The target was human ubiquitin carboxyl-terminal hydrolase 19 (USP19).

Target sequence: LAFVKNDSYEKGPDSVVVHVYVKEICRDTSRVLFREQDFTLIFQTRDGNFLRLHPGCGPHTTFRWQVKLRNLIEPEQCTFCFTASRIDICLRKRQSQRWGGLE

Starting antibody Fv, numbered sequentially along each chain: VH: QVQLVQSGAEVKKPGASVKVSCKASGYTFTDYYIHWVRQAPGQGLEWMGRINPSGGSTKYAPRLQDRVTMTRDTSTSTVYMELSSLRSEDTAVYYCARDEIVGTYEVYYFDYWGQGTTVTVSS VL: DVVMTQSPLSLPVTLGQPASISCKSSQSLVYSDGNTYLNWFQQRPGQSPRRLIYKVSNRDSGVPDRFSGSGSGTDFTLKISRVEAEDVGVYYCMQGTHWPYTFGQGTRLEIK

Structure prediction before any mutation:
């Protein structure tokens, strides 16, 4: 499992946004798996700063980051996007309630 | 280890219905889609639809949507596909297949398949 | 529906020789996220289909490196660099970009 720099915030009553700060994601081999109370980011990257933090790893290494969530989500309504500078994950809450934290 | 085990072969008459089961094991049943794909004798593959076992939501191929129903039983980790108003052209091997849920994106990889269920429709 | 057209439909090949299968789609398979959801499946005689290649060129786990996929937009190719006896079967392309998802009609690979 990878350690990734991240932050998150609640976007209204229905969503949680998670930002993961890893650059140069390989789009063809990277994705986010959503389950009812967790998600797993699976990725490959050429980000030199990230790779320096993981000795023995390179651009073909598959990294995983799994987060057990504080509350339930709707897996079919979640999204993710790979940008030049980070990964954006939007979680759709199952119940419209404040979480007070991601985990 | 992931397994999808399907019910046995069926012989049906035109106008009848068939219900094929697919029992999942080796993973968390509600975390993955189950698709149904059929293959007529000597023919290629046709996607029929899929179900999310968590809430039971379904999406069906337009050609079949008025005749196909997919359901699930989370207590037995089993998905069912029912095809009604059977015709001779529905004679096929019916496969269930598992797929990851990647959010709103409807893109499919079919990582594990059941062994297939032969349905023969003859008068 | 997006029509997936494979050629050839029958492909007799001598052991050790290369094989190439073409798949053409009636619409671009580039999805709104920039990815191209074109997959290849192998069905050996009497078996369920097995995924070989996903998203044009990515080999699935356990698939030999003699299999490769390429292409873009509407034109795609599966290549086997050196055909082995175990490669006999039917090969299907499949598009996962447009609903409803559709398969090519299949290419039967045989050893001659």
């Amino acid at each position: 499992l990878a350690f990734v720099k991240n932050d998150s915030y609640e976007k209204g009553p229905d969503s949680v946004v998670v930002h993961v700060y890893v650059k140069e994601i390989c789009r063809d081999t990277s994705r986010v798996l959503f389950r009812e109370q967790d998600f797993t980011l699976i990725f490959q990257t050429r980000d030199g700063n990230f790779l320096r933090l993981h000795p023995g790893c390179g651009p073909h290494t598959t990294f995983r980051w799994q987060v057990k969530l504080r509350n339930l989500i709707e897996p079919e309504q979640c999204t993710f996007c790979f940008t030049a500078s980070r990964i954006d994950i939007c979680l759709r809450k199952r119940q419209s309630q404040r979480w007070g934290g991601l985990e | 280890q992931v397994q999808l085990v399907q019910s046995g072969a069926e012989v049906k008459k035109p106008g009848a219905s068939v219900k094929v089961s697919c029992k999942a094991s080796g993973y968390t049943f509600t975390d993955y889609y189950i698709h149904w794909v059929r293959q007529a004798p000597g023919q290629g593959l046709e996607w029929m639809g899929r179900i999310n076992p968590s809430g039971g939501s379904t999406k069906y191929a337009p050609r079949l949507q008025d005749r196909v129903t997919m359901t699930r039983d989370t207590s037995t980790s089993t998905v069912y596909m029912e095809l009604s108003s059977l015709r001779s052209e529905d004679t096929a091997v019916y496969y269930c297949a598992r797929d990851e849920i990647v959010g709103t994106y409807e893109v499919y990889y079919f990582d594990y398949w059941g062994q297939g269920t032969t349905v023969t429709v003859s008068s | 529906d997006v029509v997936m057209t494979q050629s050839p439909l029958s492909l007799p090949v001598t052991l050790g020789q290369p094989a190439s299968i073409s798949c053409k789609s009636s619409q671009s398979l580039v999805y709104s996220d920039g990815n191209t959801y074109l997959n290849w499946f192998q069905q050996r005689p009497g078996q369920s289909p097995r995924r070989l290649i996903y998203k044009v060129s990515n080999r699935d786990s356990g698939v030999p490196d003699r299999f490769s996929g390429s292409g873009s937009g509407t034109d795609f190719t599966l290549k086997i660099s050196r055909v082995e006896a175990e490669d006999v079967g039917v090969y299907y392309c499949m598009q996962g970009t447009h609903w409803p998802y559709t398969f090519g009609q299949g290419t039967r690979l045989e050893i001659k």

All structures and effects on binding described here were computational predictions, not measurements.

Predicted binding under VH T104A, VH Y105T and VL D33E was as poor as that of the starting design. The substitutions shrank two neighbouring side chains in CDR-H3 and lengthened an acidic one in CDR-L1. Neither antibody could be placed reliably on USP19, so there were no contacts to compare, and the starting design remained the current lead.

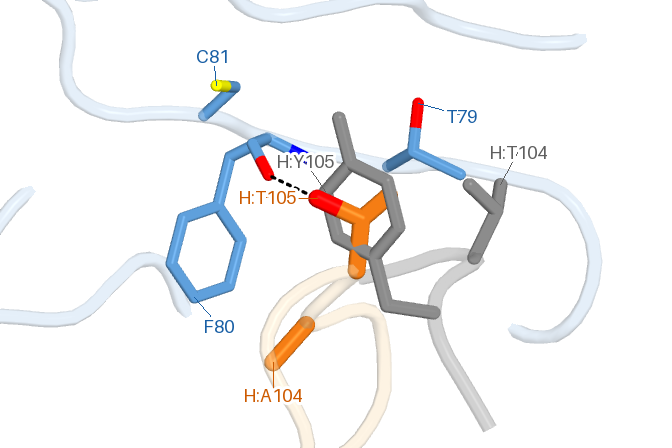
VH T104A and Y105T near target T79, F80 and C81, with the previous binder overlaid on the new pose, old side chains in gray, new ones in orange and target residues in blue. In every panel, a dashed line is a polar contact in that particular model; the discussion ignores those that don't recur across predictions.

The mutant carrying VH T104P and VH Y105T was predicted to associate no more or less readily than the current lead. Proline restricts a loop's backbone and removes an amide hydrogen, but the binding mode was still uncertain and neither effect could be judged. The substitutions were dropped.

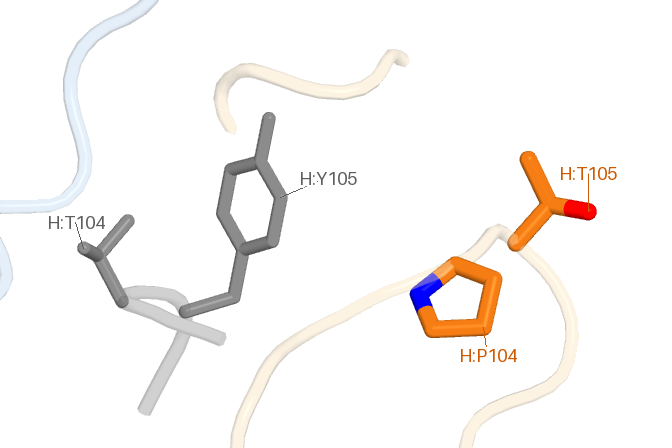
VH T104P and Y105T, with the previous binder overlaid on the new pose and no target residue near enough to draw.

With VH T104A, VH Y105T and VL N58Y made together, binding was expected to be better. A defined pose appeared, in which VH A104 formed main-chain hydrogen bonds with the backbone of target E76 and C78 and rested against Q77. VH T105 made no consistent contact. In CDR-L2, VL Y58 hydrogen-bonded to target D28 and lay against D28 and T29.

A small side chain at VH 104 may have let the two backbones approach each other. However, the same CDR-H3 pair had not helped alongside VL D33E, so the gain could only be assigned to the combination. This mutant became the current lead.

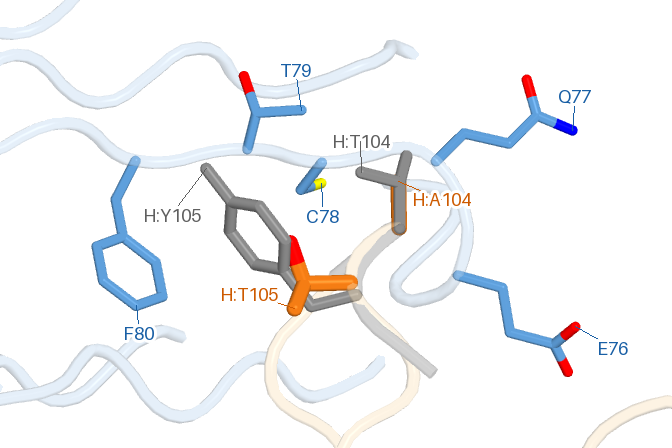
VH T104A and Y105T beside target E76, Q77, C78, T79 and F80.

When VH S54R and the reversion VL Y58N were introduced into the current lead, predicted binding was greatly weakened. VH S54 in CDR-H2 had hydrogen-bonded to target E36, and VL Y58 had covered target D28 and T29, but the mutant had no dependable pose. Arginine could in principle pair with E36, though it may have been too bulky for a site that suited serine. Its effect could not be separated from the loss of the tyrosine, and neither substitution was kept.

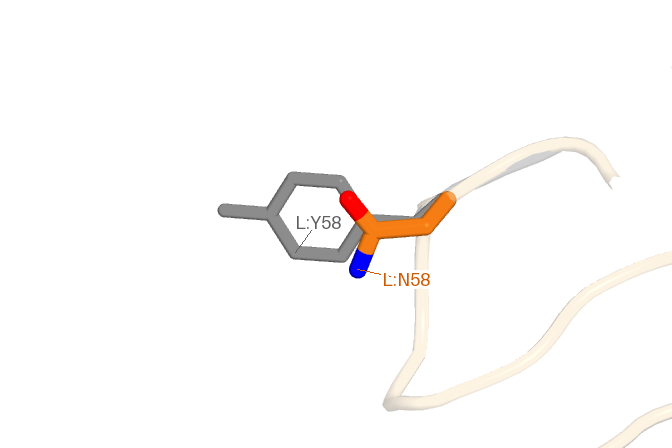
VL Y58N, with the previous binder superimposed on the new pose and no target residue within drawing range.

Against the current lead, VH T30D with VL Y58N was computed to bind far worse. VH T30 in CDR-H1 had made no stable contact, whereas VL Y58 had supplied both a hydrogen bond and packing. The antibody again lacked a well-defined position, leaving it unclear whether the added charge, the missing ring or both were responsible. The current lead was unchanged.

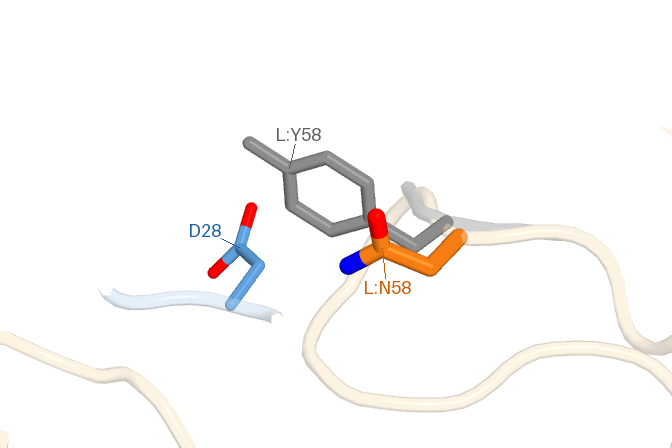
VL Y58N near target D28, with the previous binder overlaid on the new pose.

VH S57Y with VL Y58N came out probably behind the current lead in predicted binding. VH S57 had hydrogen-bonded to target E76, which the larger tyrosine only grazed, and VL N58 scarcely reached target D28 and T29. Elsewhere, VL K55 gained a hydrogen bond to the backbone of target R27, but VH D31 lost its salt bridge with target R35. The losses plausibly outweighed the gain, and the mutant was set aside.

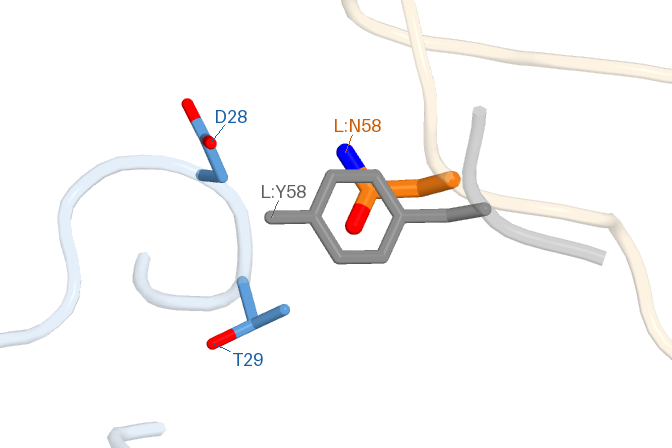
VL Y58N beside target D28 and T29.

Modelled binding under VH V102L and VL Y58N was improved. VH V102 in CDR-H3 had only brushed target V32, L33, F34 and F80, while the longer leucine packed against R31. The nonpolar stem of an arginine is a reasonable partner for leucine, so the extra reach may have turned a loose fit into a useful one. VL N58 kept a hydrogen bond to target D28 without the tyrosine's packing, and VH I101 lost its packing against target P75.

Because VL Y58N had also featured in the three preceding mutants, leucine was the likelier source of the gain, although it was not tested alone. Both substitutions were carried into the current lead.

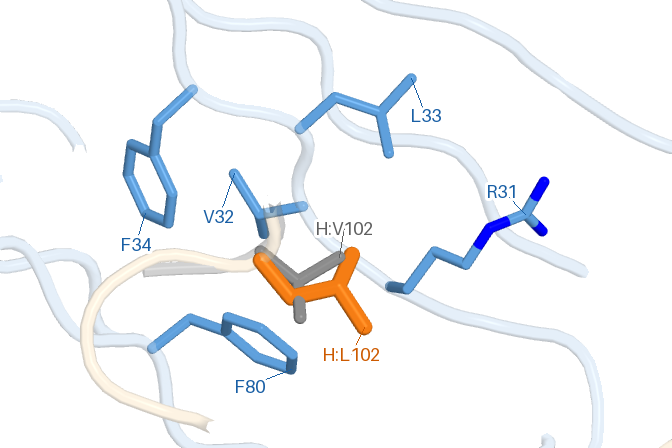
VH V102L beside target R31, V32, L33, F34 and F80.

The mutant combining VH L102V, VL Y31H and VL S32Y was predicted to associate much less readily than the current lead. It gave up the leucine that had rested on target R31 and altered two CDR-L1 residues that had no lasting contact with USP19. No trustworthy pose remained, so indirect effects of the CDR-L1 substitutions could not be excluded. The mutant was discarded.

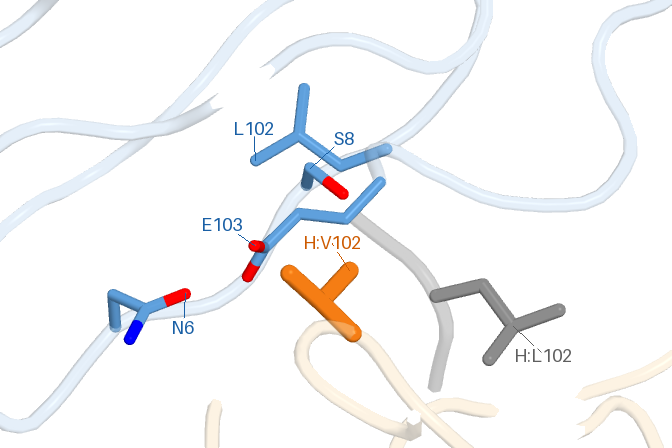
VH L102V with target N6, S8, L102 and E103, the previous binder being overlaid on the new pose.

With VH L102V, VL K55R and VL N58H made together, binding was expected to be poorer. VH V102 lost the packing on target R31 and returned to skimming V32, L33, F34 and F80. VL R55 preserved the lysine's hydrogen bond to the backbone of target D28 and packed against that residue, but brought its positive charge close to target R31. VL H58 touched D28 without the asparagine's hydrogen bond. Looser packing, charge repulsion and the missing bond could each have contributed, and none of the substitutions was retained.

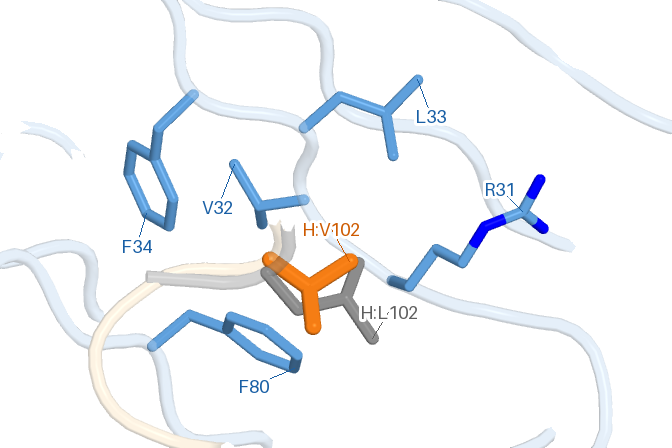
VH L102V next to target R31, V32, L33, F34 and F80.

When VH N52Y, VH S57R and VL W99Y were introduced, predicted binding improved slightly. VH N52 and S57 had both hydrogen-bonded to target E76. The new VH Y52 instead packed against target P75 and E76 and hydrogen-bonded to E36, while VH Y33 picked up a bond to E76. VH R57 made only marginal contact with E76 despite its complementary charge, and VL 99 had no steady contact as either tryptophan or tyrosine.

Tyrosine's ability to offer both a ring and a hydroxyl at VH 52 seemed the best explanation, though no mutant isolated it. All three substitutions entered the current lead.

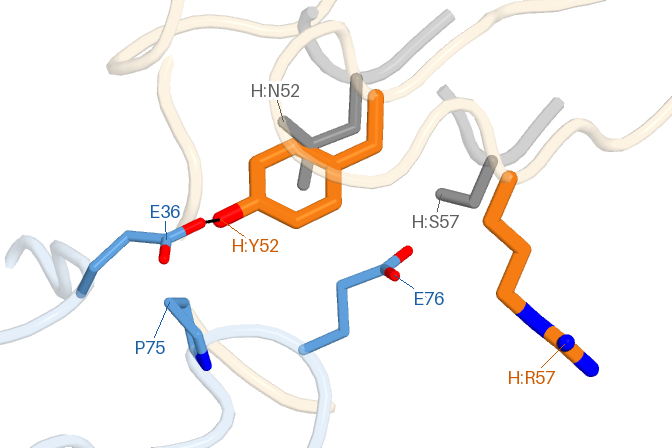
VH N52Y and S57R beside target E36, P75 and E76.

Against the current lead, the paired reversions VH L102V and VL Y99W were computed to bind far worse. Valine made only glancing contact with target R31 and the nearby strand residues, and VL W99 still did not engage the target. The hydrogen bond from VL N35 to the backbone of target R27 was replaced by one from VL K55. The result again pointed to leucine at VH 102, although these modest contact changes did not fully explain the size of the drop. Neither reversion was kept.

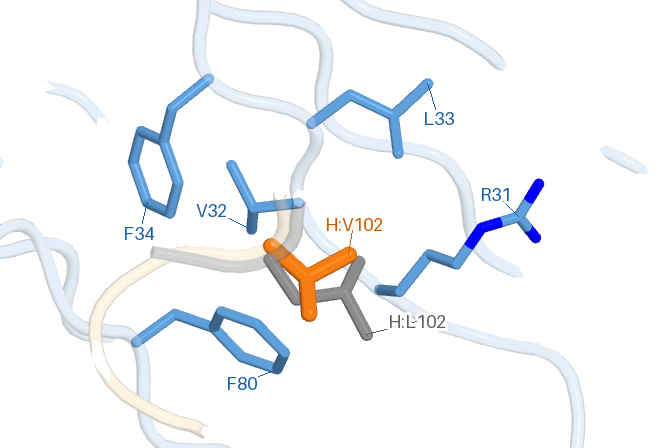
VH L102V alongside target R31, V32, L33, F34 and F80.

Tested alone, VH E100A came out far behind the current lead in predicted binding. This CDR-H3 glutamate had formed a salt bridge with target R31 and lain against L33. Alanine had neither the charge nor the reach to do so, and the complex could no longer be modelled with confidence. This suggested that VH E100 anchored the interface, and the glutamate stayed.

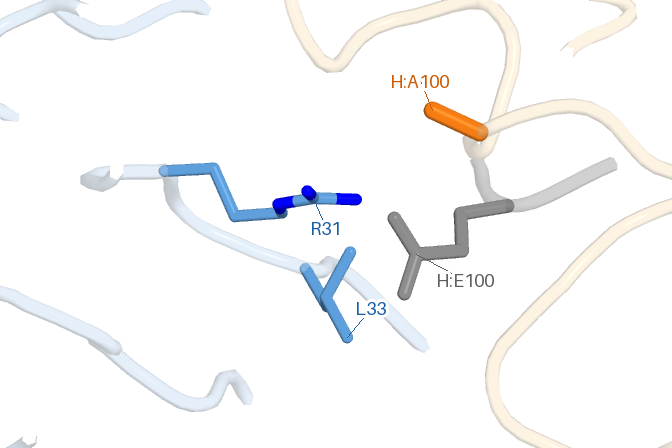
VH E100A beside target R31 and L33.

Predicted binding under VH E106P, VL N58Y and VL T97S was essentially preserved. Proline removed a negative charge that had sat near target E76. VL Y58 packed against and hydrogen-bonded to target D28, whose backbone the asparagine had bound, and VL 97 remained without a consistent contact.

Elsewhere, VH S54 gained packing on target E36, VH L102 gained packing on target L33, and VH Y109 formed a hydrogen bond to target R31. In exchange, VH D31 lost its salt bridge with target R35, and VH A104 and VL N35 lost their bonds to the backbone of target E76 and R27, respectively. Gains and losses appeared to cancel, and the current lead stood.

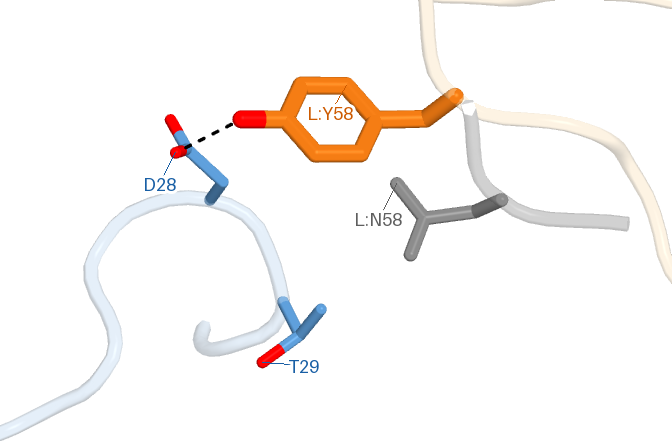
VL N58Y beside target D28 and T29.

The VH E100W mutant was predicted to associate far less readily than the current lead. Tryptophan offered a large surface that might have packed on target L33, but it could not replace the salt bridge with R31, and no reliable pose emerged. With both a small and a large neutral residue faring badly, the negative charge was probably what mattered. The substitution was rejected.

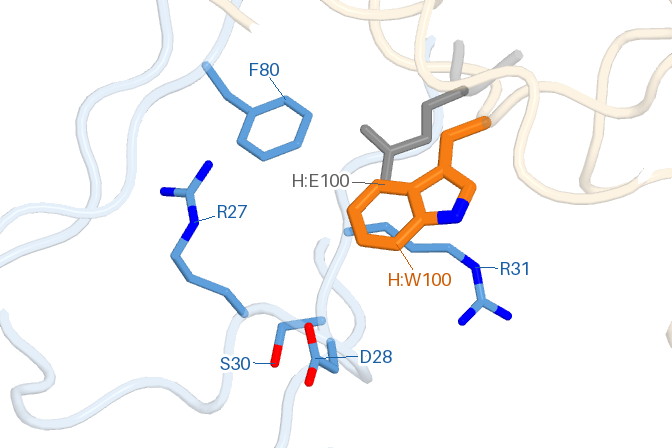
VH E100W near target R27, D28, S30, R31 and F80, with the previous binder overlaid on the new pose.

The best design overall carried VH N52Y, S57R, V102L, T104A and Y105T together with VL W99Y, while VL 58 had returned to its original asparagine. It was predicted to bind far better than the starting design, with moderate confidence in the modelled interface.

Final sequence: VH: QVQLVQSGAEVKKPGASVKVSCKASGYTFTDYYIHWVRQAPGQGLEWMGRIYPSGGRTKYAPRLQDRVTMTRDTSTSTVYMELSSLRSEDTAVYYCARDEILGATEVYYFDYWGQGTTVTVSS VL: DVVMTQSPLSLPVTLGQPASISCKSSQSLVYSDGNTYLNWFQQRPGQSPRRLIYKVSNRDSGVPDRFSGSGSGTDFTLKISRVEAEDVGVYYCMQGTHYPYTFGQGTRLEIK

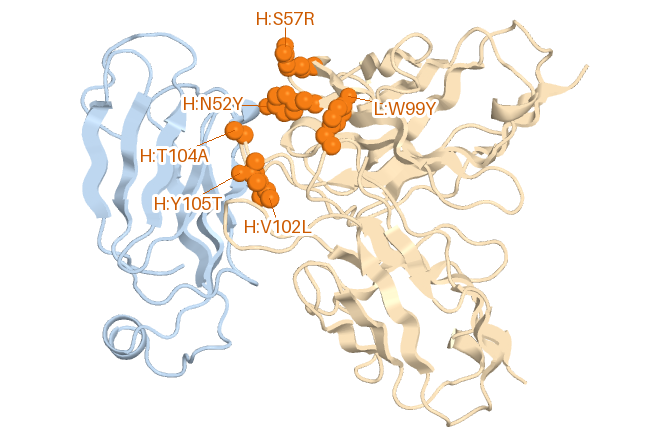
The whole final complex, with USP19 in pale blue, the antibody in pale orange and side chains that differ from the start as orange spheres.

The predictions favored a binder that engaged target R31 through both charge and packing, with glutamate at VH 100 and leucine at VH 102. CDR-H3 also bound backbone to backbone, through VH I101 to target F34 and through the small VH A104 to target E76 and C78. Around this core, VH D31 paired with target R35, VH R50 and Y33 held target E76, and the hydroxyl-bearing VH Y52 and S54 bonded to target E36, with the Y52 ring against P75 and E76. The polar side chains of VL N35, K55 and N58 bound the backbone of target R27 and D28, and tyrosine also appeared acceptable at VL 58.

The clearest thing to avoid in the predictions was losing the glutamate at VH 100. Shortening VH 102 to valine was consistently disfavored, though always in company with other substitutions. Weaker evidence, also from combined substitutions, argued against arginine at VH 54 or at VL 55, where it approached target R31, and against giving up the salt bridge to target R35.